The surface that this nanobody covers is formed by two helical stretches of the target, together with a neighbouring strand and the loop that follows it. It mixes nonpolar side chains with charged groups and exposed backbone. The target is a GyrI-like small molecule binding domain-containing protein from a marine sediment metagenome, and the sequence may be just one domain of it.

Target sequence: MEKILIATVQHKHGTNFYAAKSLSGLTKQLAKYTRDWWDKECFDIQMPKSEIDQVDTYFINVDSESLELSGHIEIYD

Starting nanobody: QVQLQESGGGLVQPGGSLRLSCAASGDFPNVYSVGWYRQAPGHQRELVAVKLSAVLASYTESVKGRFTISRDNARKMVYLQMNSLKPEDTAVYYCNAREEDDDDDDDPGYQYWGQGTQVTVSS

Predicted structure:
């Protein structure tokens, strides 16, 4: 009965996977990823305060990386 | 408070397109997310699409690549563009809006629902 969402971030070193029960939960993880790389990839852009804006700004401006989101996936034992 | 009303449903042939509209009233700019759900007779209501931002949107797998959710805050509108429609897309479609939740927990915020608009895809 449990459903999750998966996000993938493709970058020059490989692919990161994130999972959460909600899009809000994915956003928190993705925002942390964008903060970790902000100084290197978005050095000329002020980091927004909101995590939603952090994710939007990062992936809109960092052309060498891509974000993909799944639909809801059922989890089985 | 937010009130939602859907429109744009109807009868369409397989492979056709429809655009659903959802007119919002009240405090729409403060809603955290917008979404579309659908319910066929004898089935549970299922999520079709949810959108938080330009980059943060998710779709159920059966509609991914065919449906697009959008939001116009200035006009207080939510849209669902439905392309390449299939008979299995036949359902009542409901517009949904959710208020911002506390960022420190996973509890969903308050939800608002429209009354629904019927979409029928038939040969």
């Amino acid at each position: 009965m449990e459903k999750i969402l998966i996000a993938t971030v493709q970058h020059k070193h490989g692919t990161n996977f994130y999972a959460a029960k909600s899009l809000s939960g994915l956003t928190k993880q993705l925002a942390k990823y964008t903060r970790d790389w902000w100084d290197k990839e978005c050095f000329d852009i002020q980091m927004p305060k909101s995590e939603i804006d952090q994710v939007d700004t990062y992936f809109i401006n960092v052309d060498s990386e891509s974000l993909e989101l799944s639909g809801h996936i059922e989890i089985y034992d | 408070q937010v009130q939602l009303q859907e429109s744009g449903g109807g009868l369409v042939q397989p492979g056709g397109s429809l655009r659903l509209s959802c007119a919002a009233s009240g405090d729409f700019p403060n809603v955290y997310s917008v979404g579309w759900y659908r319910q066929a007779p004898g089935h549970q209501r299922e999520l079709v699409a949810v959108k938080l931002s330009a980059v943060l949107a998710s779709y159920t797998e059966s509609v991914k690549g065919r449906f697009t959710i959008s939001r116009d805050n200035a006009r207080k509108m939510v849209y669902l563009q439905m392309n390449s429609l299939k008979p299995e897309d036949t359902a009542v479609y409901y517009c949904n809006a959710r208020e911002e939740d506390d960022d420190d927990d996973d509890d969903p915020g308050y939800q608002y629902w429209g009354q629904g608009t019927q979409v029928t895809v038939s040969s």

All structures and binding effects described here are predictions, not measurements. Residues are numbered sequentially along each chain, without an antibody numbering scheme.

At the start, most contacts come from the binder's CDR2 loop, with others from Tyr32 in CDR1 and from the framework. Each design is made from the current lead, the best sequence so far, and compared with it.

## Design 1: Leu56Ser

Leu56Ser, in CDR2, ranks far worse than the starting nanobody. The leucine rests against Thr27, Ile52 and Val55 of the target, spanning both helical stretches. The variant cannot be placed on the target with confidence, so its contacts are unknown. A short, polar serine probably leaves this largely nonpolar patch unfilled.

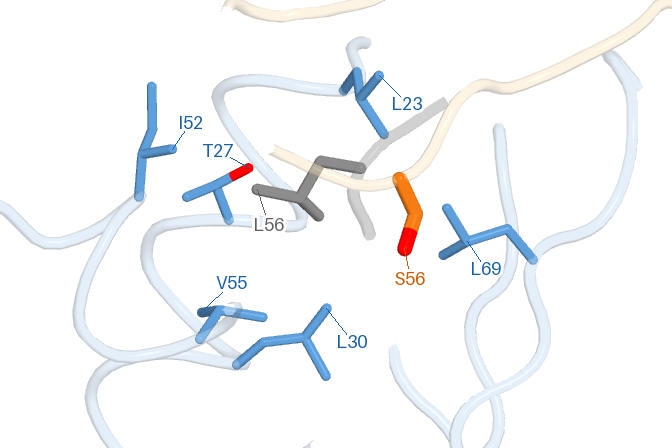
Leu56Ser laid onto the earlier pose, with the old side chain in gray, the new one in orange, and target residues including Thr27, Ile52 and Val55 in blue. Here and below, any dashes link polar atoms that lie close in one sampled model; the discussion ignores those that don't recur across predictions.

## Design 2: Leu56Asp

Leu56Asp brings a large predicted loss. No reliable binding geometry emerges here either. Aspartate branches much as leucine does, but holding it against target Ile52 and Val55 would mean stripping water from a charge, a likely cost on top of the lost nonpolar contact.

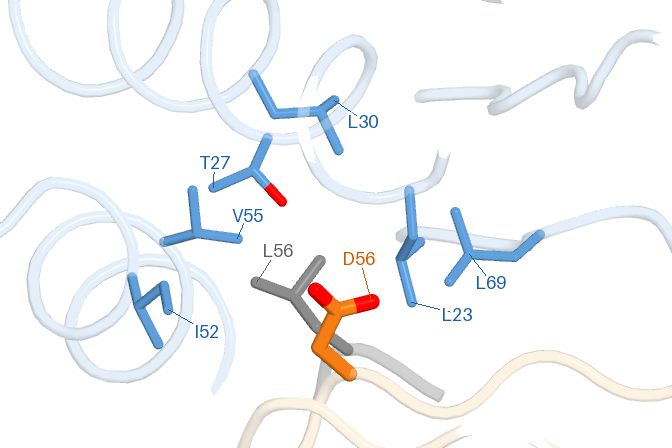
Leu56Asp overlaid on the earlier pose, among target Thr27, Ile52 and Val55.

## Design 3: Ser53Asn

With Ser53Asn in CDR2, computed binding goes down sharply. The serine forms a hydrogen bond to target Asp56, while the asparagine variant has no dependable pose. Asparagine can also donate hydrogen bonds, so polarity alone seems insufficient. Its longer amide may not fit where the small hydroxyl does.

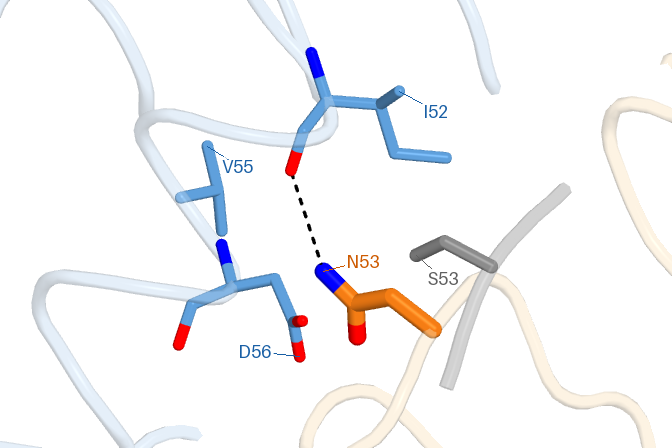
Ser53Asn beside target Ile52, Val55 and Asp56.

## Design 4: Ser53Ala

Ser53Ala is predicted to weaken binding. Alanine still touches target Asp56 but cannot make the side-chain hydrogen bond, and a new contact between binder Val55 and target Phe59 does not compensate. Together, the two substitutions at this position suggest that both small size and the hydroxyl matter.

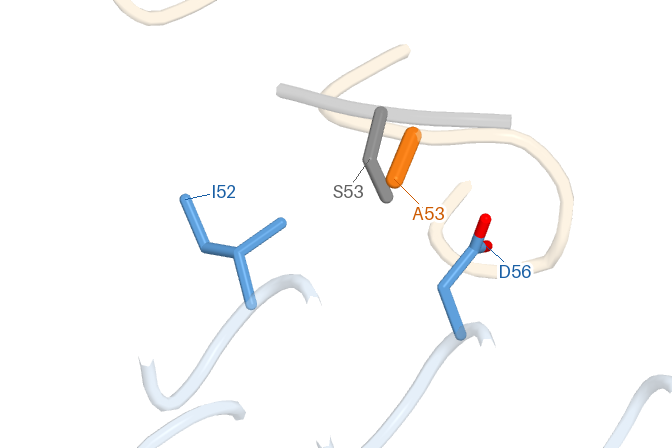
Ser53Ala with target Ile52 and Asp56.

## Design 5: Val55Ser

Val55Ser, in the binder's CDR2, ranks worse. The valine lies against target Val55, Asp56 and Ile60, with a backbone hydrogen bond to Asp56. Serine keeps that bond and adds another to Asp56, but loses touch with the two nonpolar residues. The extra hydrogen bond, which has to compete with water, apparently does not repay the lost packing.

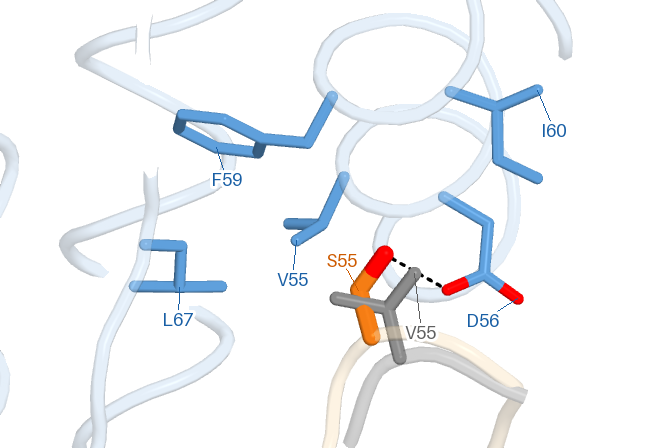
Binder Val55Ser facing target Val55, Asp56 and Ile60.

## Design 6: Asp101Glu

Asp101Glu, in CDR3, gives a predicted gain and becomes the current lead. The aspartate has no persistent contact with the target, whereas glutamate reaches target Ser24. Both side chains carry the same charge, so the reach of one more methylene group is a plausible explanation.

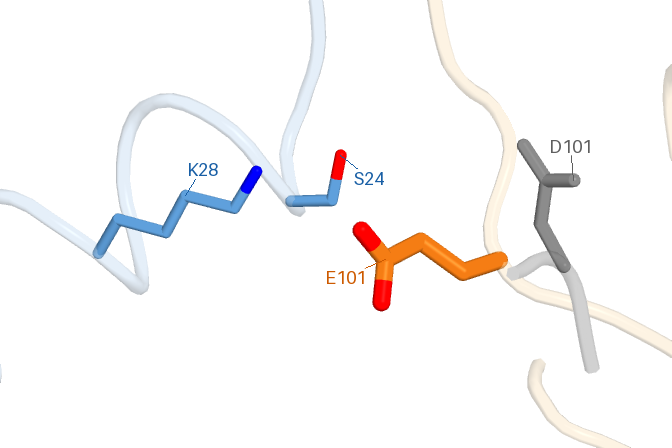
Asp101Glu near target Ser24 and Lys28, with the old binder laid onto the new pose.

## Design 7: Val55Trp

Val55Trp is predicted to destabilize the complex. In the current lead, the valine contacts target Asp56, Ile60 and Leu67. Tryptophan retains these and the backbone hydrogen bond, and also reaches target Phe59. The contacts alone do not explain the loss, though the bulky ring may fit less comfortably than a compact valine.

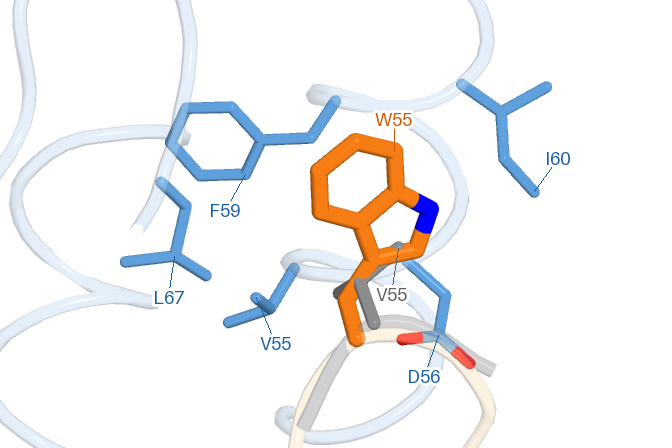
Val55Trp with target Asp56, Phe59, Ile60 and Leu67.

## Design 8: Leu52Met/Leu56Ala

The CDR2 pair Leu52Met/Leu56Ala ranks far worse. In the current lead, binder Leu52 meets target Leu23 and binder Leu56 spans the helices; the variant's placement is uncertain. Shortening residue 56 is a reasonable suspect given the earlier designs, but neither substitution is tested alone.

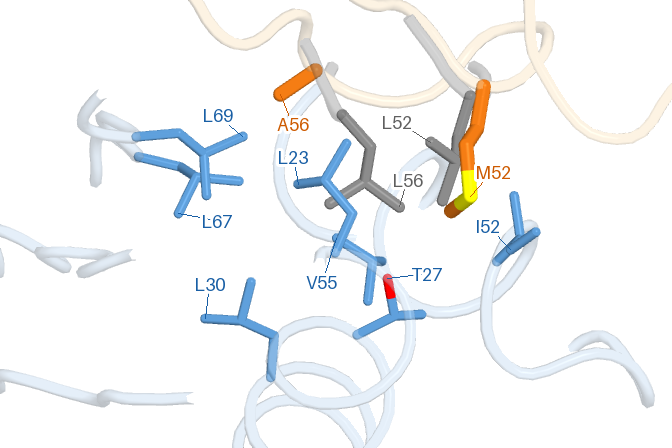
Leu52Met/Leu56Ala laid onto the earlier pose, with target Leu23, Thr27, Ile52 and Val55.

## Design 9: Ser58Val

Computed binding goes up with Ser58Val in CDR2, which joins Glu101 in the current lead. The serine touches target Leu23 and hydrogen-bonds to the backbone of target Ser70. Valine gives up that bond and nestles against target Leu5, Leu23 and Leu69. Covering this cluster of leucines appears to be worth more than the polar contact it replaces.

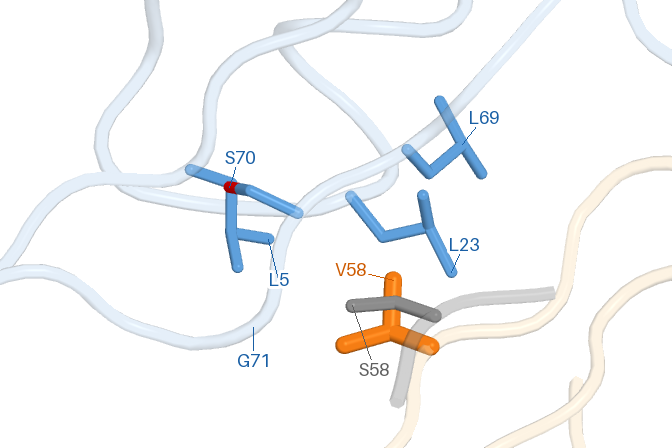
Ser58Val among target Leu5, Leu23, Leu69 and Ser70.

## Design 10: Leu56Ile

Leu56Ile leaves computed binding about the same, and leucine stays. Isoleucine keeps target Thr27 and Val55 and exchanges Ile52 for Leu69. Elsewhere, a salt bridge that binder Glu101 makes with target Lys28 in the current lead disappears. An aliphatic side chain of equal size seems acceptable at position 56, even with different branching.

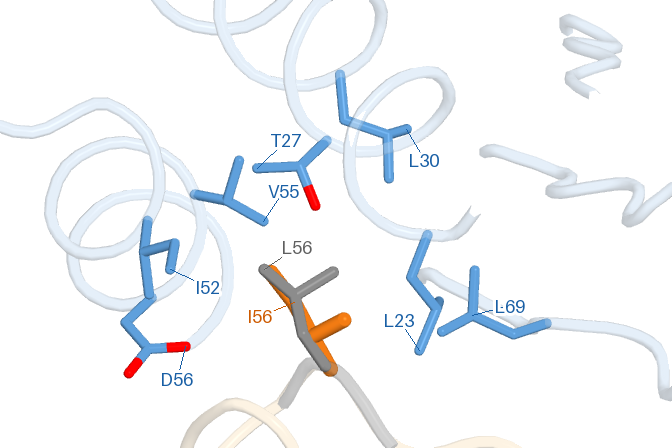
Leu56Ile with target Thr27, Ile52, Val55 and Leu69.

## Design 11: Ala54Lys

Ala54Lys, in CDR2, ranks level with the current lead, which remains in place. The backbone hydrogen bond to target Asp56 persists, and lysine adds a contact with target Ile60, presumably through its hydrocarbon stem. The salt bridge from binder Glu101 to target Lys28 is lost, so the two effects may cancel.

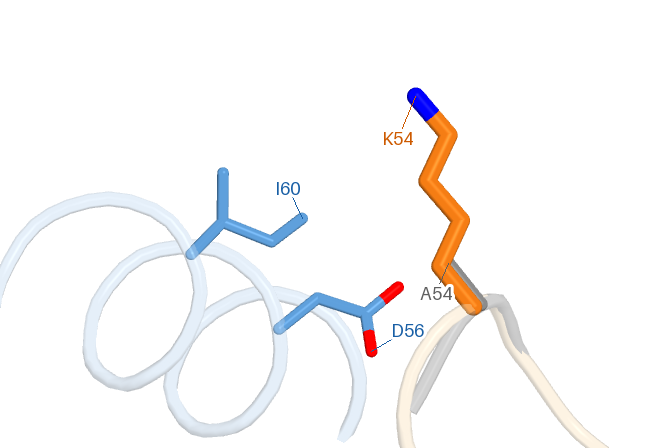
Ala54Lys beside target Asp56 and Ile60.

## Design 12: Asp103Asn

Asp103Asn, in CDR3, makes little predicted difference and is not kept. The aspartate's salt bridge with target Lys28 becomes a hydrogen bond from the neutral amide. Water screens charge pairs at a protein's surface, which may be why a hydrogen bond serves about as well here.

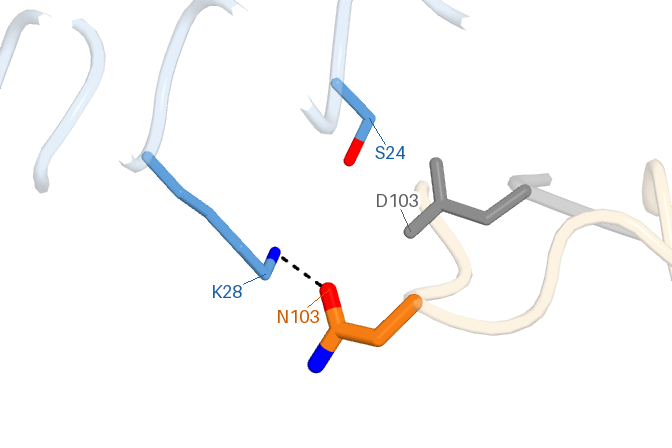
Asp103Asn near target Ser24 and Lys28, with the old binder overlaid on the new pose.

## Design 13: Val55Leu/Leu56Phe

Val55Leu/Leu56Phe is predicted to weaken binding greatly. The original pair covers a patch running from target Thr27 and Ile52 to Ile60 and Leu67, and the variant yields no trustworthy pose. Both replacements are nonpolar but larger, which suggests crowding, although this design cannot separate their effects.

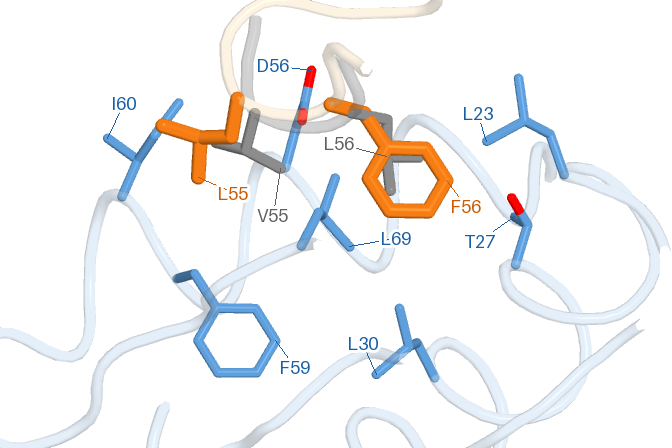
Val55Leu/Leu56Phe with target Thr27, Asp56, Phe59 and Ile60.

## Design 14: Leu56Phe

Leu56Phe alone also produces a large predicted loss. With no well-defined pose, there is no telling what becomes of the contacts with target Thr27, Ile52 and Val55. A rigid aromatic ring is probably the wrong size or shape for a site that accepts leucine and isoleucine. This substitution could account for the previous result, leaving the effect of Val55Leu unknown.

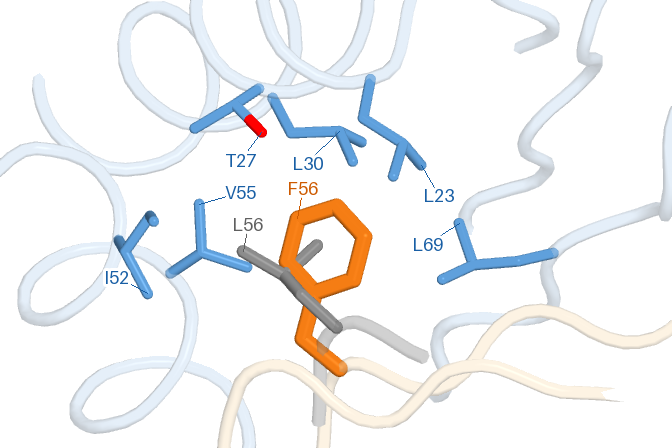
Leu56Phe among target Thr27, Leu30, Ile52 and Val55.

## Design 15: Ala54Lys/Ala57Ile

Ala54Lys/Ala57Ile is predicted to stabilize the complex, and both CDR2 substitutions enter the current lead. As before, Lys54 keeps the backbone bond to target Asp56 and reaches Ile60, while binder Glu101 loses its salt bridge. Binder residue 57 only grazes target Leu69, whether alanine or isoleucine.

Since Ala54Lys alone is neutral, the gain points to Ile57 or to the combination. The contacts do not explain it. One possibility is that a beta-branched residue, which favors an extended backbone, steadies this part of CDR2.

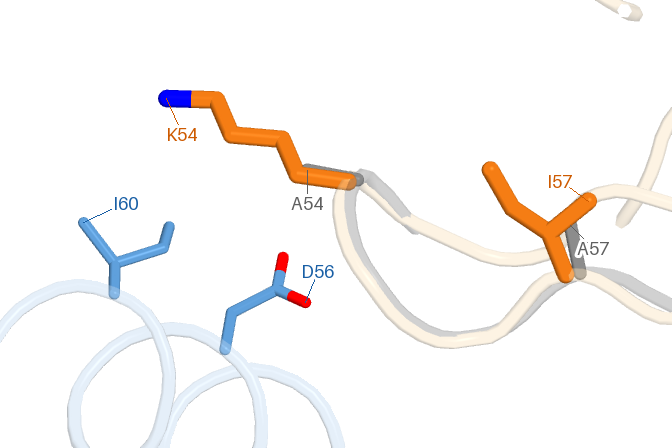
Ala54Lys/Ala57Ile with target Asp56 and Ile60.

## Design 16: Tyr59Phe

Computed binding holds steady with Tyr59Phe in CDR2, and tyrosine is retained. Either residue forms a backbone-to-backbone hydrogen bond with target Gly71. That bond does not involve the ring's hydroxyl, which is probably why removing it matters so little.

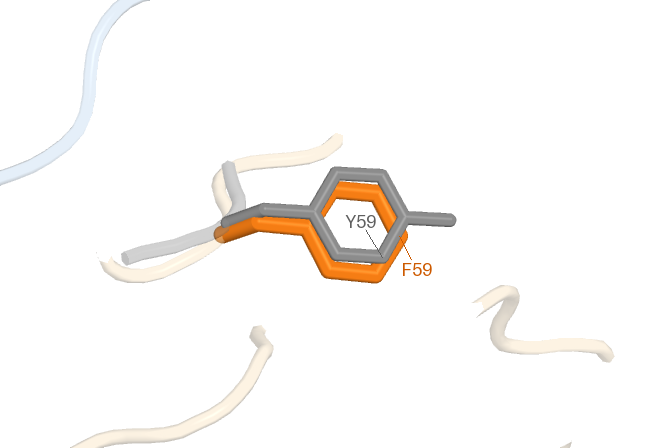
Tyr59Phe, with no target residue close enough to be drawn.

## Design 17: Tyr32His

Tyr32His, in CDR1, ranks about the same and is not carried forward. Tyrosine lies against target Ile52, which the smaller histidine only brushes. Meanwhile, binder Leu52 gains contact with that isoleucine and binder Leu56 loses it. Packing around target Ile52 seems able to rearrange at little cost.

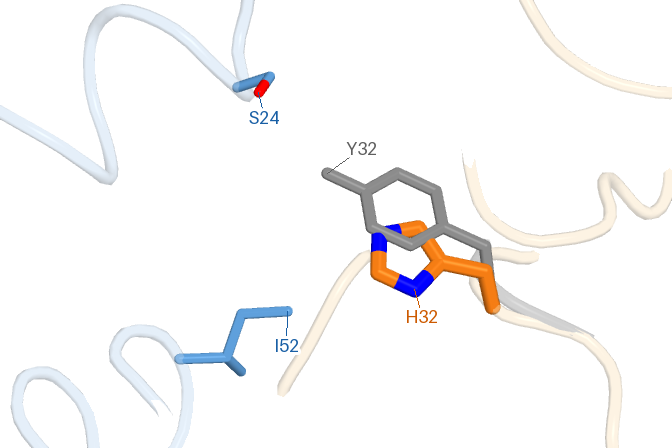
Tyr32His with target Ser24 and Ile52.

## Design 18: Leu56Ile/Glu101Asp

Leu56Ile/Glu101Asp gives neither a clear predicted gain nor a loss, so the current lead stands. Ile56 holds target Thr27 and Val55 but loses Ile52, and binder Val50 picks up target Leu23. Glu101 by now only skims target Ser24, and aspartate has no lasting contact. The earlier advantage of glutamate may depend on the surrounding sequence, though the paired substitution leaves this open.

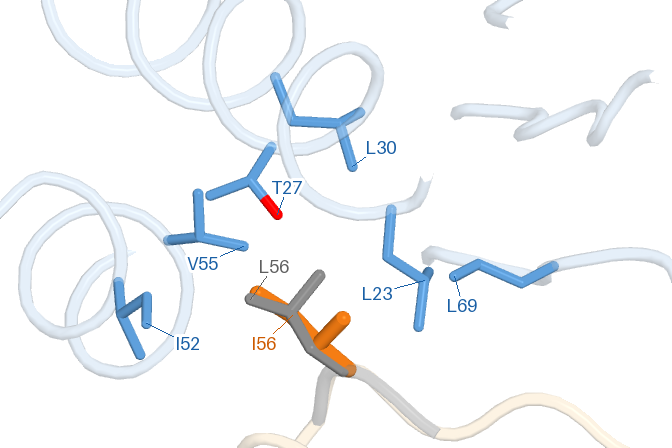
Leu56Ile among target Leu23, Thr27, Ile52 and Val55.

## What the target asks of a binder

The best design overall is design 15, which carries Ala54Lys/Ala57Ile/Ser58Val/Asp101Glu. It ranks far better than the starting nanobody, and its interface is predicted with confidence.

Final nanobody: QVQLQESGGGLVQPGGSLRLSCAASGDFPNVYSVGWYRQAPGHQRELVAVKLSKVLIVYTESVKGRFTISRDNARKMVYLQMNSLKPEDTAVYYCNAREEEDDDDDDPGYQYWGQGTQVTVSS

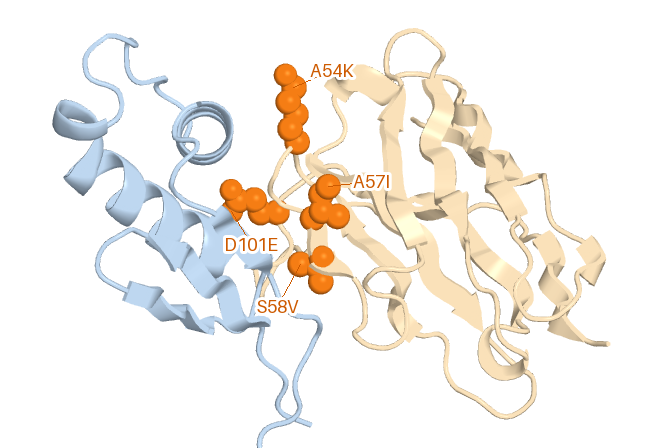
The whole final complex, with the target in pale blue, the binder in pale orange and the side chains that differ from the start as orange spheres.

The predictions favor an interface carried by CDR2, with aliphatic side chains of closely matched size. Binder position 56 does best with leucine or isoleucine against the target helices, and position 55 with valine against target Val55, Ile60 and Leu67. At position 58, valine is preferred to serine beside target Leu5, Leu23 and Leu69. The polar centre is target Asp56, which takes hydrogen bonds from binder Ser53 and from the backbone of binder residues 54 and 55. Lys54 and Ile57 are favored as a pair in the binder, for reasons that remain uncertain.

Around this core, binder Tyr59, Glu61 and Lys64 bond to the target backbone at Leu69 and Gly71, while binder Lys64 and Asp103 pair with target Glu68 and Lys28, respectively. The outer positions tested are more forgiving: the binder tolerates histidine at 32, phenylalanine at 59 and asparagine at 103, and glutamate at 101 helps in at least one background.

The predictions argue against small polar, acidic or aromatic side chains at binder position 56, against serine or tryptophan at 55, and against trading Ser53 for alanine or asparagine. On this surface they favor a close nonpolar fit that preserves the hydrogen bonds to target Asp56.